# Side-chain substitutions in a minibinder for an IclR family regulator

The target is an IclR family transcriptional regulator from Burkholderiales, and the sequence used may represent only part of the protein.

Target sequence: MSSLKRMLAVFDAFSSEHAVLTAEEIMSTLGYSRGTAYRYVKELCDAGFLTRAAGGYALGPRIIQLDYCIRQRDPILMASLPVMQALRKRYECDVLLTVFYEDQVVVTHRESGDQELVMSYGRGREMPLFRGAGSKVLLACLPPARQKRLYGAHAQAIAQAGLGESWEAFRALLAAVKRAGHAVSFSELDQGNVGVAAPIEQDPLNMPAGLVMVFRTERYEVLDKDGLLQSLKAGIRQIADPRTGAD

Starting minibinder: MREFNEGMTTDLLEMSLRAAKYILEMVKFYLDEEGEDGPEAERFKRRIAYLKENIALFEEILERRRREAQ

Predicted starting complex, target first:
């Protein structure tokens, strides 16, 4: 791995659970020498990508600047924001925008509702690839060849998640999700939460994306499930070209 | 879709309208670069048509609400 790639890998040590890291924690996580870690941190700080914080280093203000650039020109986010806010207001739930990027499911935006939901994931965080309604609808939208490659790389994790003991079973489950046009998950990511997800299908040049409505189980149980699902899908039609769902 | 849009607050409909207009112009530029016979041309044309339908609906609802507020 080149020295440039090693310096960029410093970002992999950061997460919502590890928002502030000492140079020693960066060393330990990445297996770098002390001198190397301090040099890379200094360069990243000088460039504004890291900054000093109480107890160590955090992602710096240049990350925020780049996020603004991305958000200002991201058509899926622009179109999704008013729909997400409308769903949040109507159903008093959290709404997540998820995207499939480089074999990861990432939450790119969260609208927080009035419920005090306990979630182990949120904006900028990677979701478990094989758990939760959001991930299932995105996996179901991938081309079959890519689904097969994911199965080959993750067969044990897929089996542990209950998504199939073989490629054929995994393929069948994803095909069923695609035909249904949505998925519902109960306590798969966080205890007592229900996720209701549907894909935002776009032309093939874009990353697969989806919306997830998140409820406490007791709230979900008293809602009109058919009406809720129809609202989610209607909002998605405002965002996406309905043709893309046909395949 | 009309029912969902009617349930949106005026400020959220205005946000949707601005987004749809921006995306419409962007897809028009992509269609122009793709060319009439390009592999993605039909998809861009359908998206443009759908965006125009949504814009018309948003504008209709907003205009009605403006009149009712007087």

The site on the target comprised two helical stretches, roughly R73 to R90 and S231 to I239, bordered by loops carrying D203, L205 and P242. The binder had three helices and 70 residues, so every residue numbered above 70 here belongs to the target.

All structures and outcomes below are computational predictions, and none was checked by experiment. Each variant was made from the running best, initially the starting design, and compared with it.

## 1. R47→I

R47, on binder helix 3, formed a salt bridge with target D203. With isoleucine in its place, the variant was predicted to underperform the running best by a wide margin and was discarded. No reliable bound structure emerged. Isoleucine has neither the charge nor the reach of arginine, so losing the salt bridge was the likely cause.

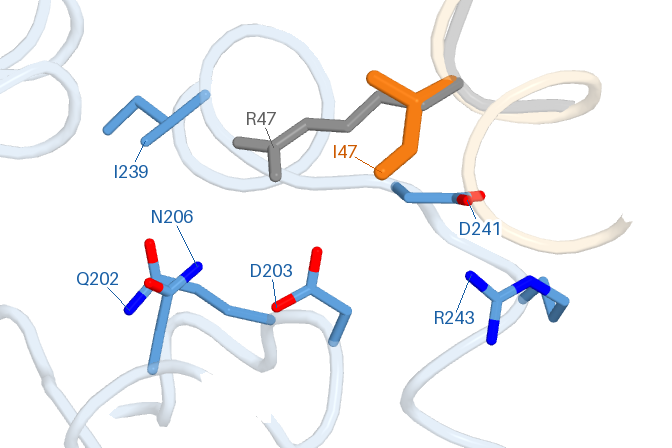
R47→I overlaid on the earlier pose near target D203 and D241, with the old side chain gray, the new one orange and target residues blue. Each close-up shows one of several predicted models, with close polar atoms joined by dashes; the description keeps to bonds found in a majority of the models.

## 2. L12→E + S16→L + A20→S + Y50→A

On binder helix 2, L12 rested against target P82, Q85 and A86, S16 touched P82 and hydrogen-bonded to Q238, and A20 had no stable contact. Y50, on helix 3, lay against target R237 and P242 and hydrogen-bonded to the R237 backbone.

Predicted binding was essentially unaffected, and the running best stayed. E12 still touched Q85 and A86, L16 met A79, P82 and Q238, and binder A19 gained A79, while S20 and A50 made no lasting contact. New nonpolar packing may have offset the lost hydrogen bonds.

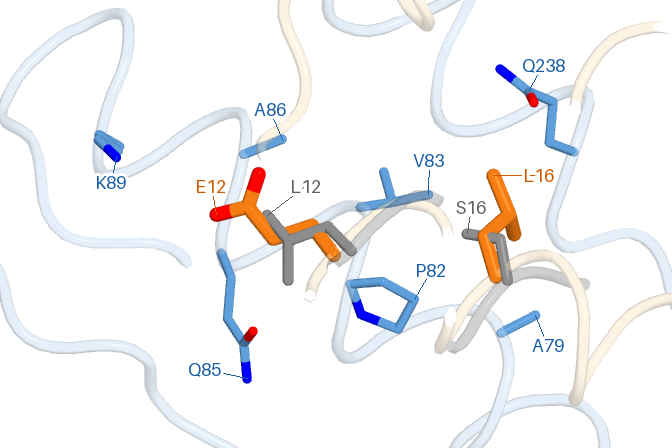
L12→E + S16→L beside target P82, Q85, A86 and Q238.

## 3. F44→H + Y50→F

On helix 3, F44 grazed target L205, while Y50 had its hydrogen bond to the R237 backbone. Grafting both substitutions onto the running best left its modelled grip about the same, and neither was kept. F50 still lay against R237 and P242, H44 had no steady partner, and binder R43 picked up L205. The tyrosine hydroxyl therefore appeared dispensable.

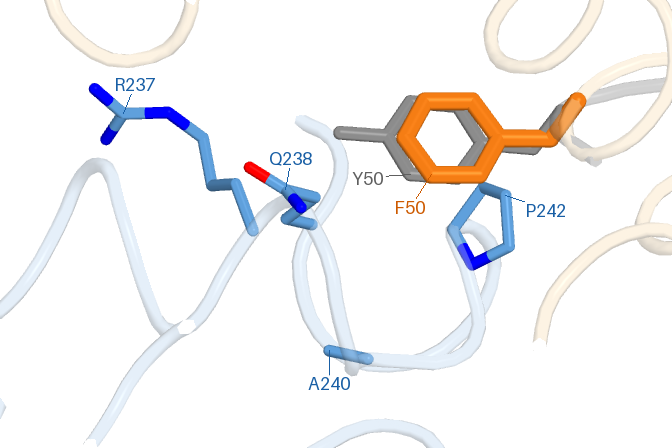
Y50→F beside target R237 and P242.

## 4. F4→M + Y50→F

F4, on helix 1, sat among target V83, L87, R90, A234 and G235 and made a backbone hydrogen bond to R90. Y50 contacted R237 and P242. In this variant, predicted recognition of the target was far poorer, and it was dropped. The binder could not be placed reliably. Since Y50→F had been tolerated in variant 3, suspicion fell on replacing the rigid F4 ring with a flexible chain.

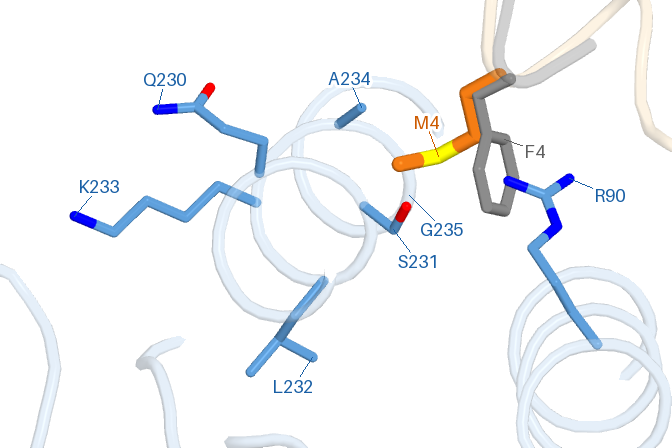
F4→M superimposed on the earlier pose, near target R90, A234 and G235.

## 5. N5→L

N5, on helix 1, hydrogen-bonded to target Q238. The leucine variant roughly matched the running best in the predictions and was not adopted. L5 leaned against Q238, suggesting that simple packing could stand in for this hydrogen bond.

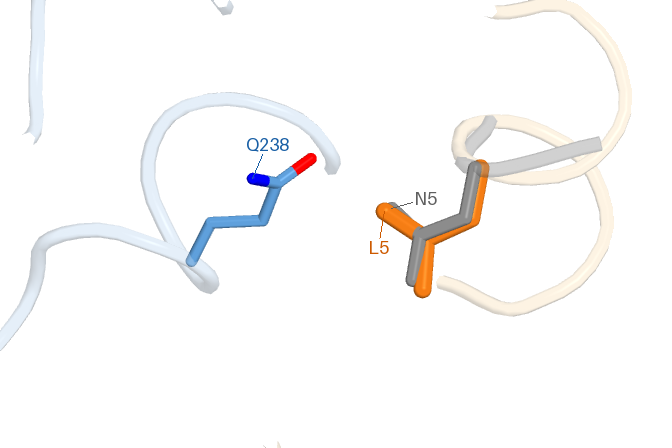
N5→L beside target Q238.

## 6. F4→A + Y50→A

F4 spanned the two helical stretches of the target, and Y50 covered R237 and P242. With both cut back to alanine, predicted binding was greatly diminished, and the pair was rejected. There was no dependable complex to inspect. Variant 2 had accommodated Y50→A, albeit with other changes, so the space vacated by F4 was the likelier problem.

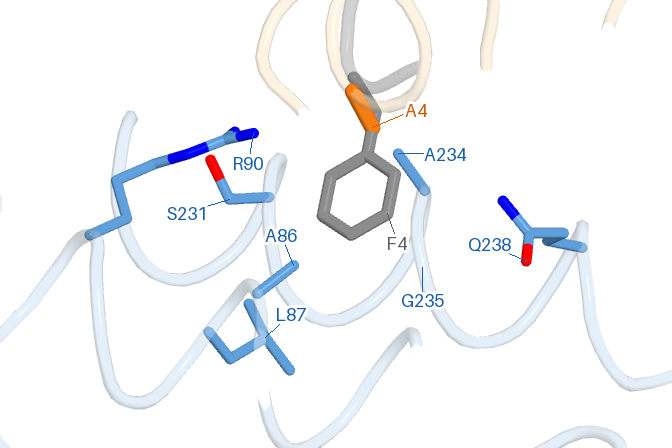
F4→A overlaid on the earlier pose, among target L87, R90, A234 and G235.

## 7. T9→I + I23→V + R47→D + F58→Q

Binder loop residue T9 brushed target K89, and I23 on helix 2 touched P75. On helix 3, R47 paired with D203 and F58 rested on Q238. Adding this set to the running best severely loosened its predicted grip, so the set was abandoned. The binding arrangement became uncertain. Aspartate at position 47 could repel target D203, consistent with variant 1, but the other substitutions may have contributed.

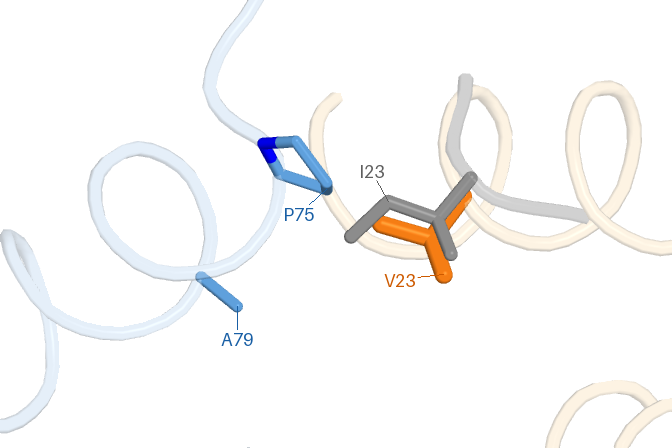
I23→V superimposed on the earlier pose, beside target P75 and A79.

## 8. S16→L + A19→L + Y30→A + G38→S

On helix 2, S16 contacted target P82 and Q238, and A19 touched M78. Neither Y30 nor loop residue G38 had a stable target contact. Computed recognition was much poorer, and the variant was set aside. It gave no trustworthy pose. S16→L had been tolerated before, leaving crowding at position 19 or an altered binder fold as possible explanations.

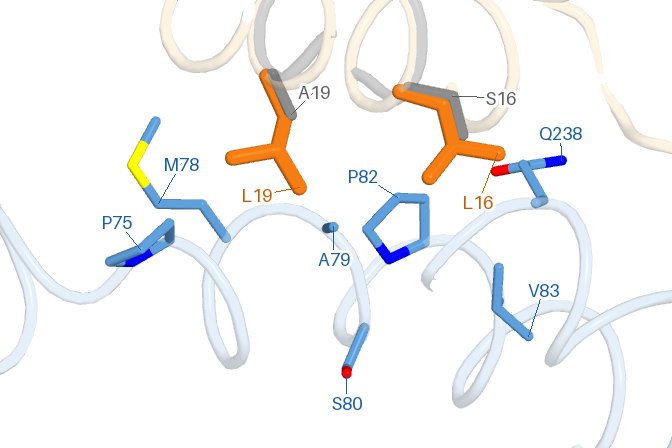
A19→L + S16→L overlaid on the earlier pose, near target M78, A79, P82 and Q238.

## 9. F4→L + A19→T + R46→P + F58→M

F4 nestled by target V83 and L87, A19 touched M78, and F58 touched Q238. R46, on helix 3, lay against the like-charged target R243. The variant fell far behind the running best in the predictions and was not retained. No convincing complex formed. Proline may have disrupted helix 3, and leucine may have filled the F4 site poorly, but these effects could not be separated.

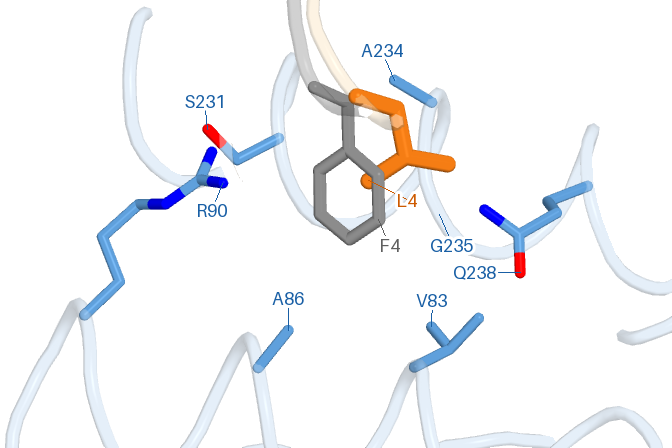
F4→L placed on the earlier pose, among target V83, R90, A234 and G235.

## 10. F4→W

Here F4, lying between target V83 and L87 on one side and A234 and G235 on the other, was changed alone. Tryptophan sharply diminished predicted binding, so phenylalanine stayed. The variant had no well-defined position on the target. An aromatic ring was evidently insufficient, and together with the smaller replacements this suggested a site closely fitted to phenylalanine.

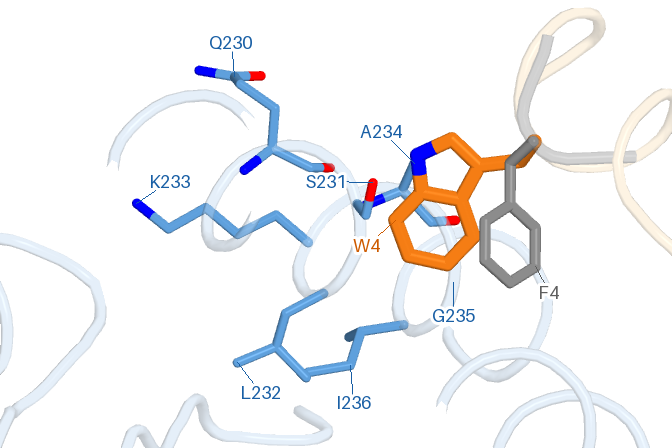
F4→W overlaid on the earlier pose, near target S231, A234 and G235.

## 11. L12→F

L12 lay across target P82, Q85 and A86. Grafting phenylalanine into this position greatly loosened the modelled grip, and it was discarded. New contacts could not be assigned with confidence. A bulky ring may have had too little room against the target helix.

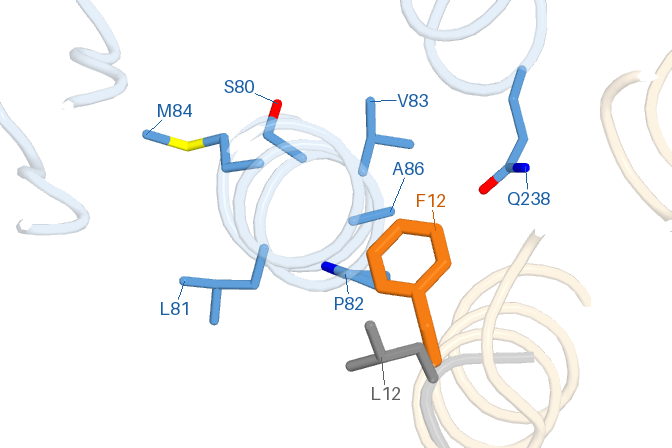
L12→F superimposed on the earlier pose, near target P82, V83 and A86.

## 12. D11→L

D11, early in helix 2, made only glancing contact with target K89. In the leucine variant, predicted recognition was far poorer, and the running best stood. No reliable pose was obtained. So faint a contact hardly explained the loss, although the negative charge may have attracted K89 or stabilized the start of the binder helix.

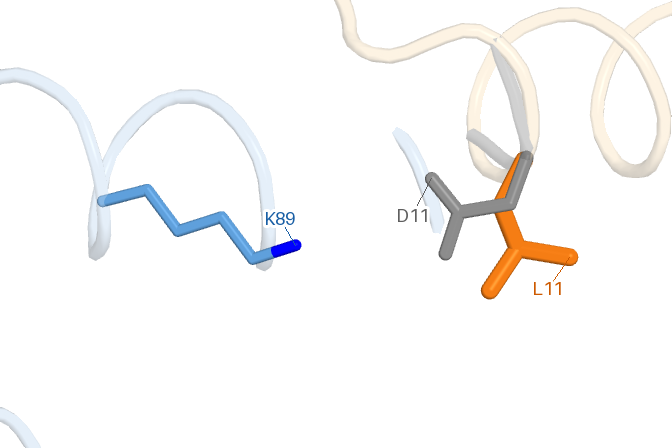
D11→L overlaid on the earlier pose, beside target K89.

## 13. L12→E + Y30→Q

L12 touched target P82, Q85 and A86, whereas Y30, farther along helix 2, had no steady partner. This pair was predicted to outperform the running best by a wide margin, and both substitutions were carried forward.

E12 retained Q85 and A86 and formed a salt bridge with target K89. Binder M15 also gained Q85, and binder R43 paired with target D241. Glutamate plausibly suited the position because its methylene groups could pack while its charge reached the lysine. However, L12→E had brought neither that bridge nor a net gain in variant 2, and Y30→Q may have shared the credit.

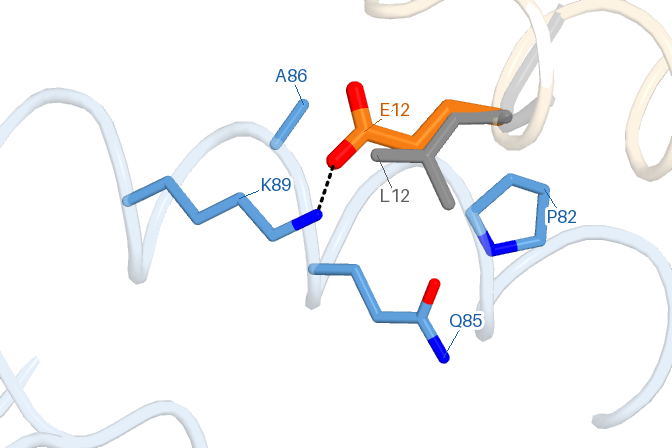
L12→E beside target P82, Q85, A86 and K89.

## 14. N5→A + E12→I + M15→K + L57→I

In the running best, N5 skimmed target Q238, E12 paired with K89, and M15 lay against L81, P82 and Q85. L57, on helix 3, had no stable contact. Expected binding was heavily diminished by these substitutions, and none was kept. The complex was too uncertain to interpret. Removing the salt bridge and putting lysine against a largely nonpolar patch were both plausible causes.

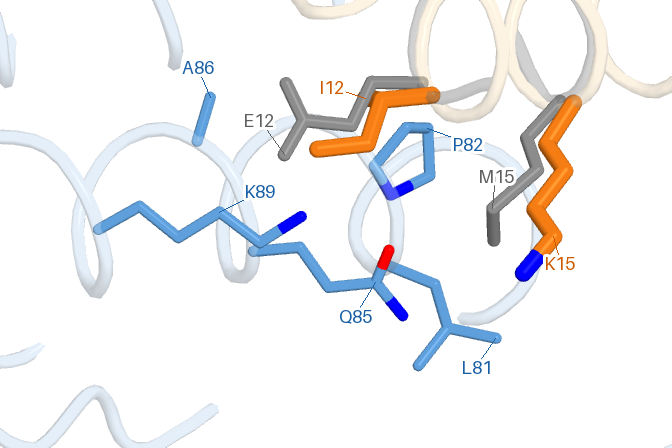
E12→I + M15→K placed on the earlier pose, near target L81, P82, Q85 and K89.

## 15. F58→L

F58, on helix 3, rested against target Q238. Introducing leucine improved the predicted grip, and this variant became the running best.

L58 only grazed Q238. Elsewhere, binder R43 and F44 settled against target L205, and R43 exchanged a salt bridge with D203 for a hydrogen bond to its backbone. Binder E12 and M15 lost contact with Q85. The smaller side chain may have let helix 3 sit more comfortably, since its own contact did not explain the gain.

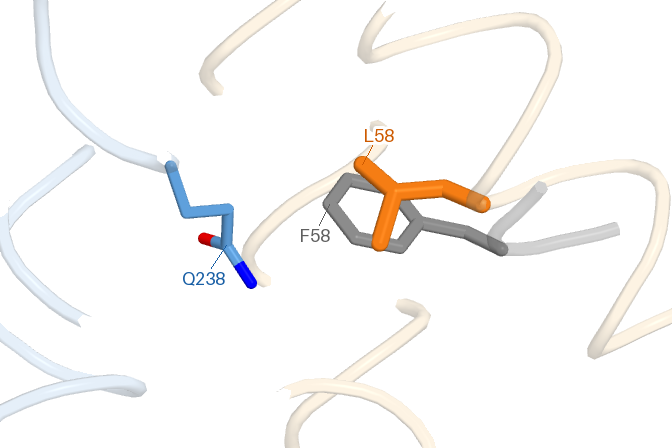
F58→L beside target Q238.

## 16. D11→E + M26→L + K28→E + L51→N

M26, on helix 2, touched target P75. D11 and K28 on that helix and L51 on helix 3 had no persistent target contacts. Predicted recognition was better, and all four substitutions entered the running best.

L26 still touched P75, the other three made no steady contact, and binder R43 lost its hydrogen bond to the D203 backbone. These contacts did not account for the improvement. Unlike leucine in variant 12, E11 preserved the negative charge.

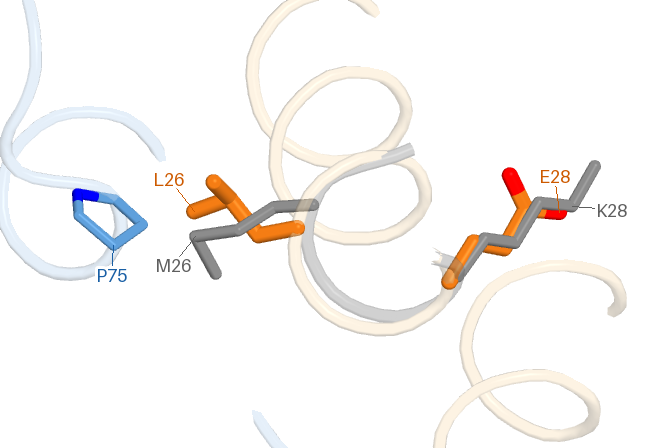
M26→L + K28→E shown with target P75.

## 17. A19→F + Y22→D

On helix 2, A19 touched target M78 and A79, while Y22 lay against R73, P75 and M78 and hydrogen-bonded to the R73 backbone. The variant was computed to fall well short of the running best, a large loss, and was rejected.

F19 reached M78, A79 and P82, but D22 scarcely met P75. Binder I23 gained target I76, and binder R43 and R46 hydrogen-bonded to the backbones of D203 and T244, respectively. Losing the tyrosine probably outweighed these additions, although the bulk of F19 may also have hurt.

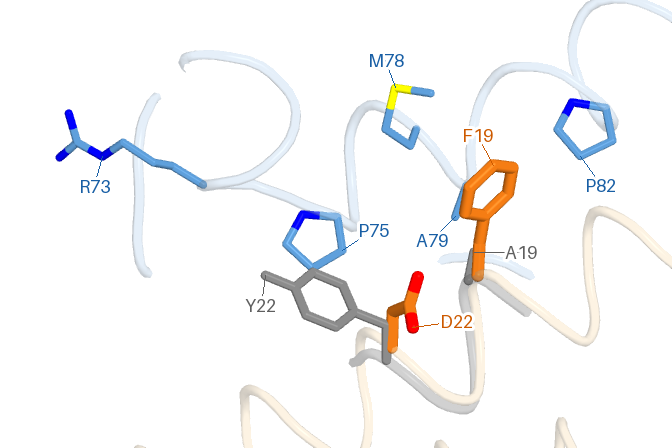
A19→F + Y22→D beside target R73, P75, M78, A79 and P82.

## The final design and what the target favors

Variant 16 was the overall best, with a confidently modelled interface and far better predicted binding than the start. It carried D11→E + L12→E + M26→L + K28→E + Y30→Q + L51→N + F58→L.

Final sequence: MREFNEGMTTEELEMSLRAAKYILELVEFQLDEEGEDGPEAERFKRRIAYNKENIALLEEILERRRREAQ

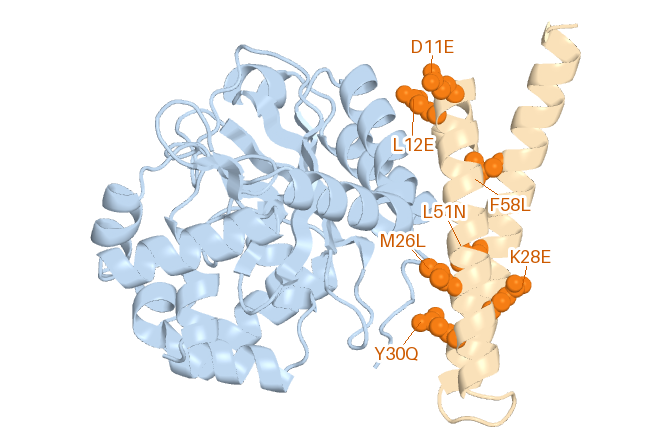
The final complex, with the target pale blue, the binder pale orange and side chains that differ from the start shown as orange spheres.

The predictions favored a nonpolar contact surface flanked by complementary charges. Phenylalanine at binder position 4 fitted between the target helices, and arginine at 47 paired with target D203, as R43 also did in the final design. Every variant that replaced F4 or R47 fared far worse. The best designs also had acidic residues at 11 and 12, with E12 reaching target K89.

Along helix 2, the favored design laid M15, a small A19, an aromatic Y22, I23 and L26 over target P75, M78, A79 and P82, though none of these positions was tested alone. Leucine was preferred to phenylalanine at 58. The hydrogen bonds from binder N5, S16 and Y50 seemed more negotiable, since each was lost in a variant without a net predicted penalty.

The predictions argued against resizing F4, removing the charge at 11 or 47, or placing a bulky ring at 12. On the weaker evidence of combined substitutions, they also discouraged lysine at 15, larger residues at 19, aspartate at 22 and proline within helix 3.